Scientist: The target is a divalent ion tolerance protein from Alphaproteobacteria.

Target sequence: MSITTNFFLAYITTKNEEEALTLANFAVEKNLAACGNIFPKMKSVYKWNKKLQNDDETLLILKTNSSKYPLLKKLIKEKHSYEVPCILKIPIDDGNKEYLKWIDDSLI

Starting minibinder: GHHANLTEEEMEEFADRRIDEALRAAKRKAKGSGKKEEQAEIIEEALYDAFDRVNEELEELLSN

Predicted starting complex, target first:
Amino acid sequence: MSITTNFFLAYITTKNEEEALTLANFAVEKNLAACGNIFPKMKSVYKWNKKLQNDDETLLILKTNSSKYPLLKKLIKEKHSYEVPCILKIPIDDGNKEYLKWIDDSLI
Amino acid sequence: GHHANLTEEEMEEFADRRIDEALRAAKRKAKGSGKKEEQAEIIEEALYDAFDRVNEELEELLSN
Repeated sequence: MSITTNFFLAYITTKNEEEALTLANFAVEKNLAACGNIFPKMKSVYKWNKKLQNDDETLLILKTNSSKYPLLKKLIKEKHSYEVPCILKIPIDDGNKEYLKWIDDSLI
Repeated sequence: GHHANLTEEEMEEFADRRIDEALRAAKRKAKGSGKKEEQAEIIEEALYDAFDRVNEELEELLSN
């Protein structure tokens, strides 16, 4: 199917590792992501009400393609604990072709 | 409809509509139980099943 020629990373922050794993398991089980990478300890730095904030969060990266990303995004929005979750689409410009084929095959 | 070239926006709109429909139906069914824990389980199960169903619907649209 020609519309599956593009690959993406979904960049998602979660409040903790347990949430990231729950989302990743759900996405992979539903064939909406080929795999997920969980980075359990990161610091988020931002301003809130003109004050510098530091929070502990978890980074979740999901690998997917253009045909699955729309439903994947909906899944993350519905299951995420935040009201306004960080969900960013990052295009994959190039990569190991055998690995990219594996992503497509995993999403059938 | 034979829309093998659905845009990402069209797929997003389809996914939003179909999942929201399933969620609304699940919430109506859950109100019949009367218990908060049982209501949450009904909603979660329905949502879990809805993603399988909508994924299949999208695959059929894209392959036809």

All structures and binding outcomes here are computed, not measured.

What's the predicted effect of the binder changes E12->R and A15->G?

Colleague: Strongly negative. Binder E12 forms a salt bridge with target K73, and binder A15 rests against target L71. The mutant has no reliable placement. Arginine may repel the lysine, while glycine removes a methyl group and may loosen the first helix.

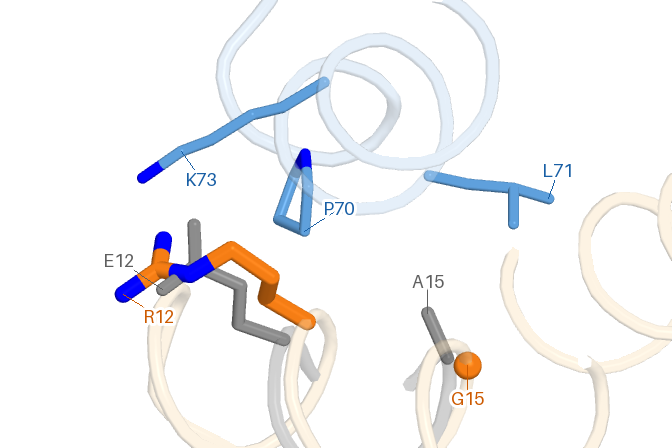
E12->R and A15->G overlaid on the baseline pose near target P70, L71 and K73, with old side chains gray, new ones orange and target residues blue. The close-ups each come from a single predicted structure, whose polar contacts are dashed; only those that persist from model to model count as bonds in the text.

Scientist: Tighter or looser binding after A15->R and Y48->Q?

Colleague: Much looser in the prediction, with no dependable bound arrangement. Arginine puts a bulky charge where alanine meets target L71, and glutamine removes the ring lying against target F26 and K30. Either could spoil the nonpolar fit.

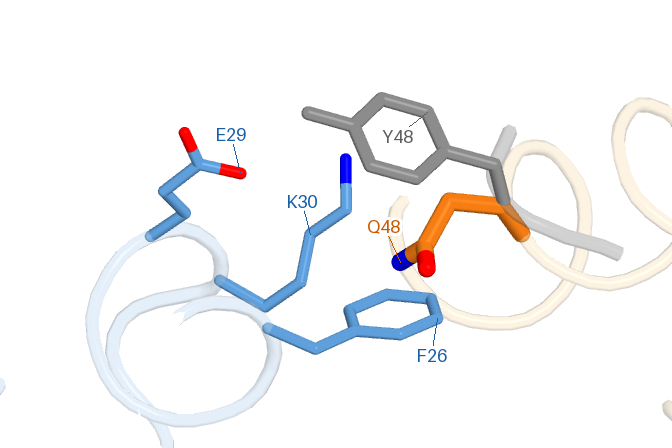
Y48->Q overlaid on the baseline pose, with target F26, E29 and K30.

Scientist: Is binding impaired by A15->I, A40->K, E59->D and N64->Q?

Colleague: No, predicted binding is enhanced, and this becomes the baseline. Where alanine reaches only target L71, isoleucine also meets P70 and K74. Binder D59 keeps the salt bridge to target K68, and positions 40 and 64 make no lasting contact. The larger hydrophobe at 15 plausibly outweighs some packing lost by binder E12, I19 and F51, though it isn't tested alone.

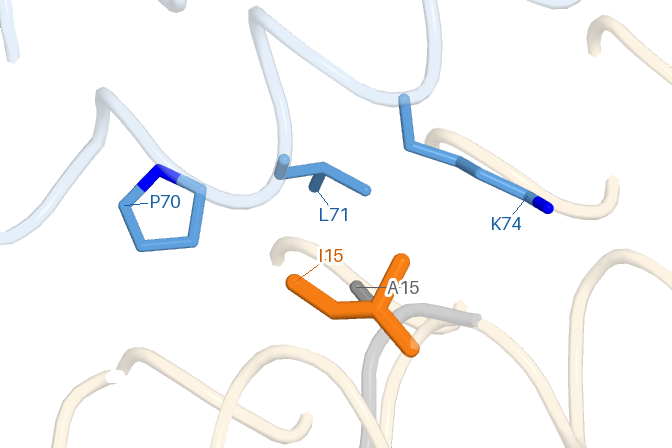
A15->I with target P70, L71 and K74.

Scientist: Should I expect D20->M and E44->T to leave binding intact, or change it?

Colleague: Expect it to change, much for the worse. Binder D20 pairs with target K74, despite sitting near the target's negative E78, and binder E44 pairs with target K79. Losing both salt bridges may explain why the mutant can't be placed with confidence.

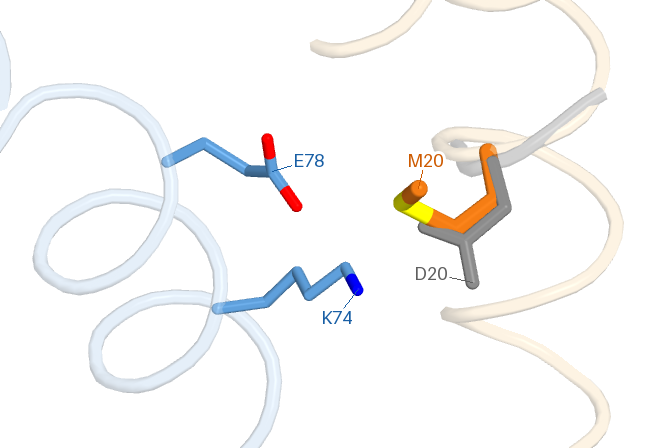
D20->M overlaid on the baseline pose, with target K74 and E78.

Scientist: In which direction do T7->I, D16->S, Y48->K and F51->Y push binding?

Colleague: Sharply downward, as modelled, and the pose is uncertain. In the baseline, binder T7 has no steady partner, D16 bridges to target K74, and the two rings cover target F26, K30, L71, K74 and L75. The lost acid, a lysine beside target K30 or a buried hydroxyl could each contribute.

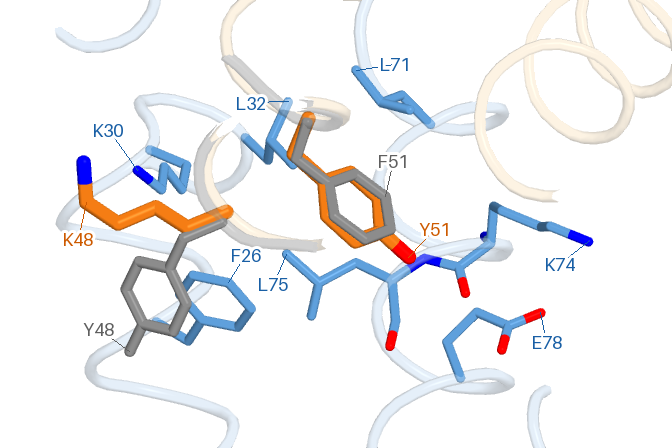
F51->Y and Y48->K overlaid on the baseline pose, with target F26, K30, L71, K74 and L75.

Scientist: Comment on whether L6->Y with E44->A favours or disfavours binding.

Colleague: It strongly disfavours predicted binding. Binder position 6, in a loop, makes no steady contact either way, while alanine at 44 gives up the salt bridge to target K79. That loss is the likelier cause, consistent with the earlier mutant containing E44->T.

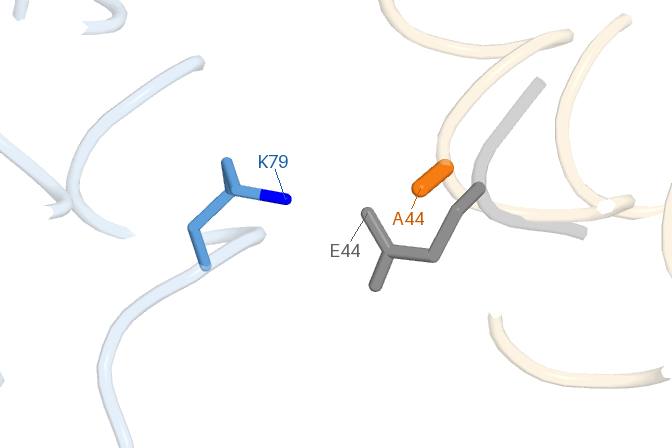
E44->A with target K79.

Scientist: What's the effect of L23->K, F51->K and D59->W, briefly?

Colleague: Very negative in the prediction, leaving no trustworthy pose. Binder L23 only grazes target E78, but F51 sits against target L71, K74 and L75, where a positive charge probably fits badly. Tryptophan also removes the acid facing target K68.

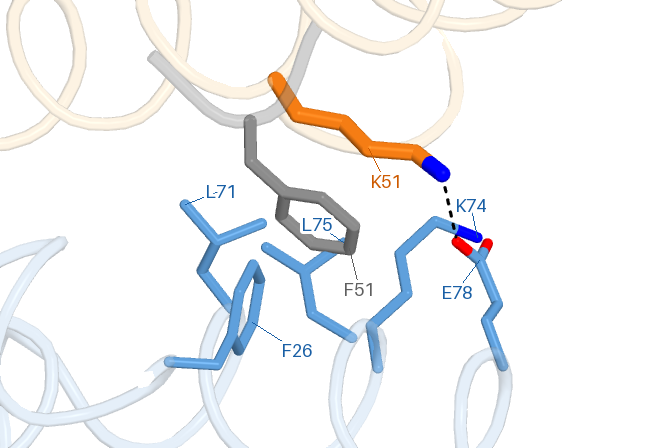
F51->K with target F26, L71, K74, L75 and E78.

Scientist: Tighter or looser after R17->E, K27->R and D52->G?

Colleague: Tighter, as computed, so all three join the baseline. Binder positions 17 and 27 have no steady contacts, and glycine surrenders D52's packing and salt bridge with target K30, so their own contacts don't explain the gain. Elsewhere, binder L23, F51 and N55 gain packing against target E78, F26 and L32 respectively, perhaps because the helices settle more snugly.

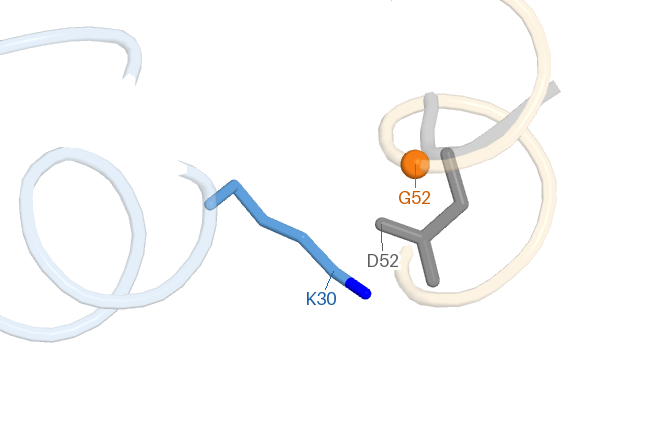
D52->G with target K30.

Scientist: Is binding impaired by K35->S and L47->M?

Colleague: Not at all; it's predicted to improve, and both carry forward. Leucine at 47 merely brushes target F26, whereas methionine lies against F26 and K79. Its long, flexible chain probably reaches that surface better. Binder loop position 35 has no steady partner, and Y48 loses a backbone hydrogen bond with target K30.

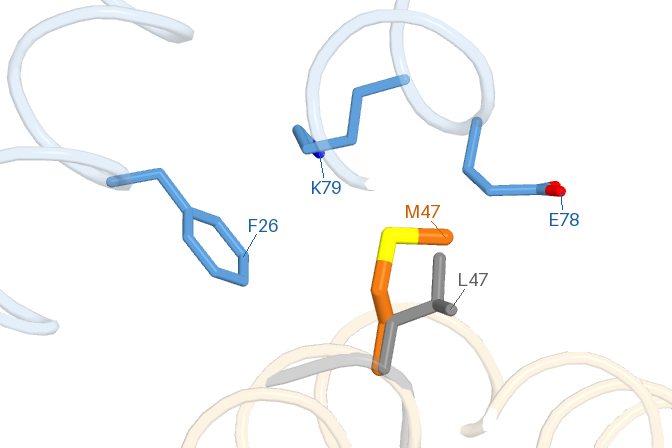
L47->M with target F26, E78 and K79.

Scientist: Should I expect M47->I and V54->A to leave binding intact?

Colleague: No, expect it to be far worse. Isoleucine loses methionine's contacts with target F26 and K79, and alanine loses valine's contact with target L71. Both replacements seem too short to bridge the gap.

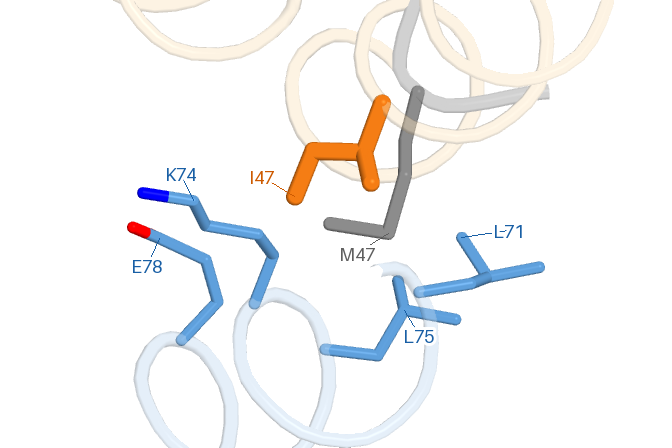
M47->I with the baseline overlaid on the mutant's pose, near target L71, K74, L75 and E78.

Scientist: In which direction do E12->I and L58->D push binding?

Colleague: Steeply downward in the model, with no convincing placement. Isoleucine can't make the salt bridge to target K73, and aspartate replaces a leucine touching target L71. Burying a charge against that hydrophobic residue is probably costly.

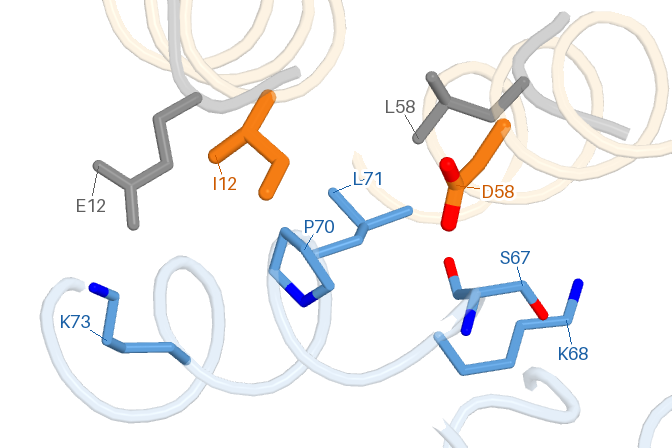
E12->I and L58->D overlaid on the baseline pose, with target S67, K68, P70, L71 and K73.

Scientist: Do E8->K, I19->V and D59->E favour or disfavour binding?

Colleague: They disfavour it, by prediction. Binder V19 still touches target K74, and binder E59 still pairs with target K68. Reversing the charge at 8 breaks the salt bridge to target K89, making it the likeliest cause.

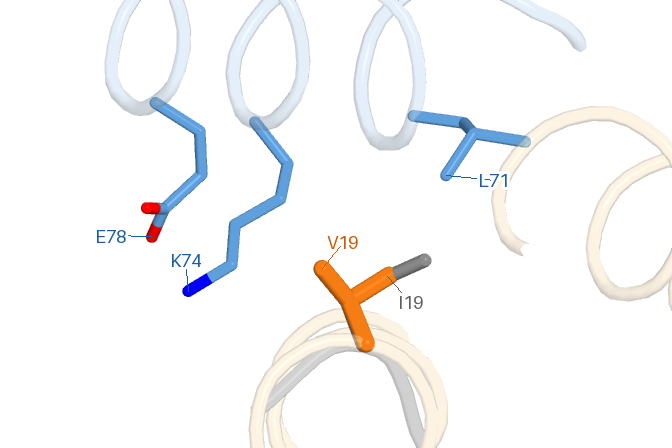
I19->V with target L71, K74 and E78.

Scientist: What's the effect of H3->M, M11->F, E12->R and L62->F?

Colleague: Heavily negative, as modelled, and the pose is unresolved. Binder H3 has no steady contact, while M11, E12 and L62 meet target P70, K73 and S67 respectively. Rigid rings may crowd those spots, and arginine again sets a positive charge opposite a lysine.

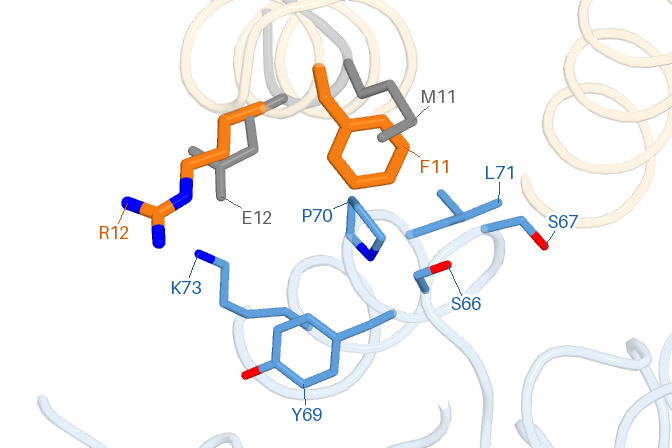
M11->F and E12->R overlaid on the baseline pose, with target S67, P70, L71 and K73.

Scientist: Tighter or looser after L6->M and E13->R?

Colleague: Neither, really; predicted binding is about the same, and the baseline stays. Neither binder position engages the target before or after, which probably explains why this charge reversal is tolerated right beside E12.

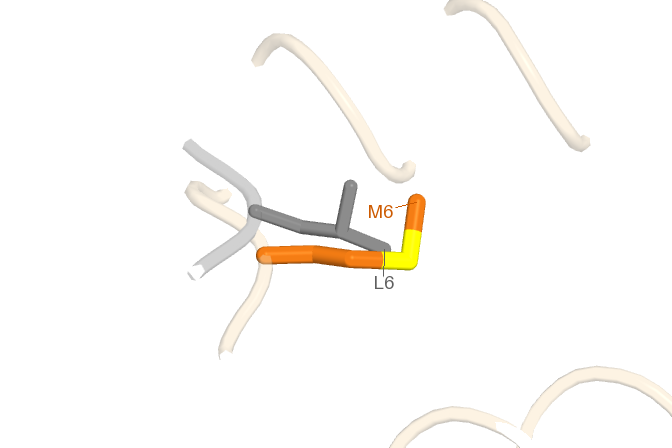
L6->M, with no target residue close enough to draw.

Scientist: Is binding impaired by H3->F, I19->L, M47->V and N55->K?

Colleague: Yes, severely, in the prediction. Binder N55 hydrogen-bonds to target K68 and the backbone of K30. Lysine keeps packing there but bonds to the backbone of target L107 instead, and brings like charge near K68. Valine trades target F26 and K79 for E78, and binder D20 loses its bridge to target K74. These shifts probably matter more than binder positions 3, still out of contact, and 19, still against target K74.

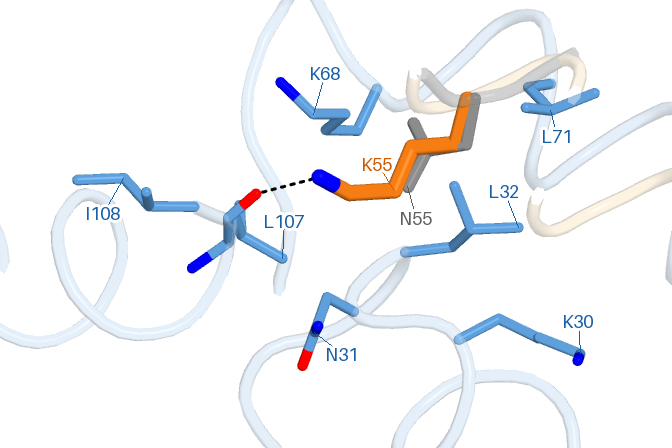
N55->K with target K30, N31, L32, K68, L71 and L107.

Scientist: Should I expect I15->Q, F51->Y and L62->V to change binding?

Colleague: Yes, expect a large decline, with no reliable pose. Binder I15 and F51 both press against target L71 and K74, and both replacements add polar groups that may lack partners there. Valine may also fall short of target S67, which L62 reaches.

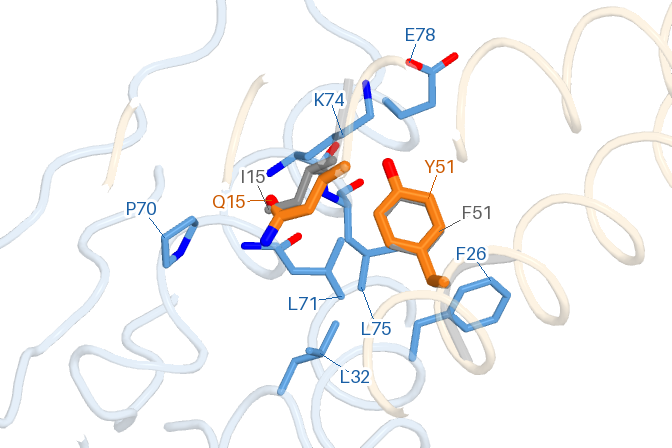
F51->Y and I15->Q with target F26, P70, L71, K74 and L75.

Scientist: In which direction do E12->K, Y48->M, F51->I and D59->Q push binding?

Colleague: Downward, as computed, and the binder shifts. Lysine loses the bridge to target K73, and glutamine reduces the bridge with target K68 to a hydrogen bond. Methionine keeps target F26 and K30 and adds L75, but loses the hydrogen bond to E29. Isoleucine keeps target L71 and L75 but loses F26 and K74. The cost may be shared among them.

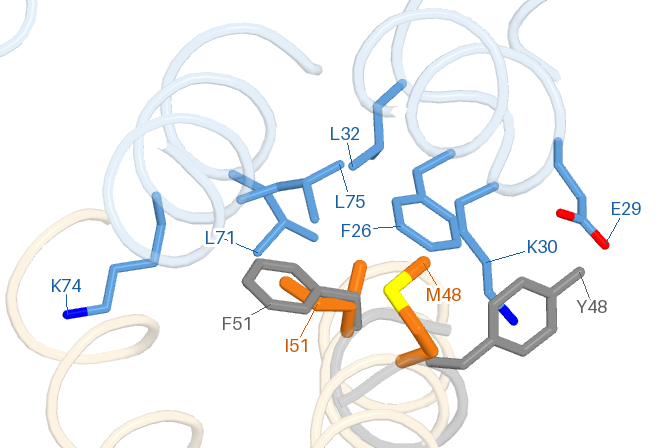
F51->I and Y48->M with target F26, E29, K30, L71, K74 and L75.

Scientist: Which design comes out best overall?

Colleague: The baseline carrying A15->I, R17->E, K27->R, K35->S, A40->K, L47->M, D52->G, E59->D and N64->Q. It is predicted to bind far better than the start, with a confidently modelled interface.

Final sequence: GHHANLTEEEMEEFIDERIDEALRAARRKAKGSGSKEEQKEIIEEAMYDAFGRVNEELDELLSQ

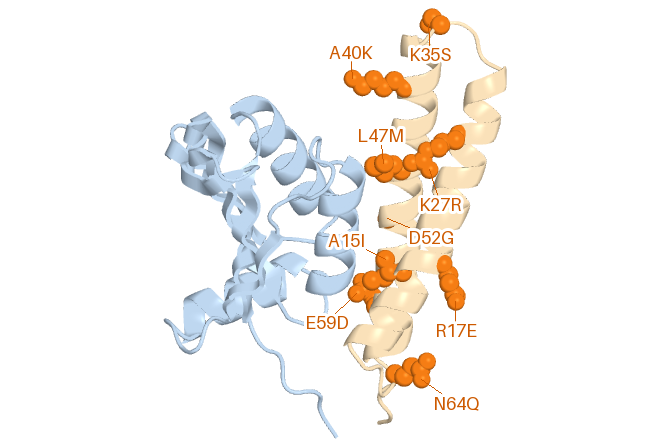
The whole final complex, with the target pale blue, the binder pale orange and side chains that differ from the start as orange spheres.

Scientist: What does this target want from a binder?

Colleague: The predictions favour nonpolar cover over target F26, P70, L71 and L75. On the binder, that means isoleucine at 15, methionine at 47, tyrosine at 48 and phenylalanine at 51, supported by V54 and L58. Neutral N55 adds hydrogen bonds alongside.

Around that patch, they favour acids facing the target's lysines: binder E8 with K89, E12 with K73, D16 and D20 with K74, and D59 with K68. Binder E44 also seems worth keeping, although its bridge to target K79 isn't among the final contacts, whereas D52's bridge to target K30 is dispensable.

Since the changes come in groups, these individual preferences are inferences. The predictions argue against polar or charged groups in the nonpolar patch, shorter side chains at binder 47 and 54, and positive charges at binder 8, 12 or 55, opposite the target's lysines.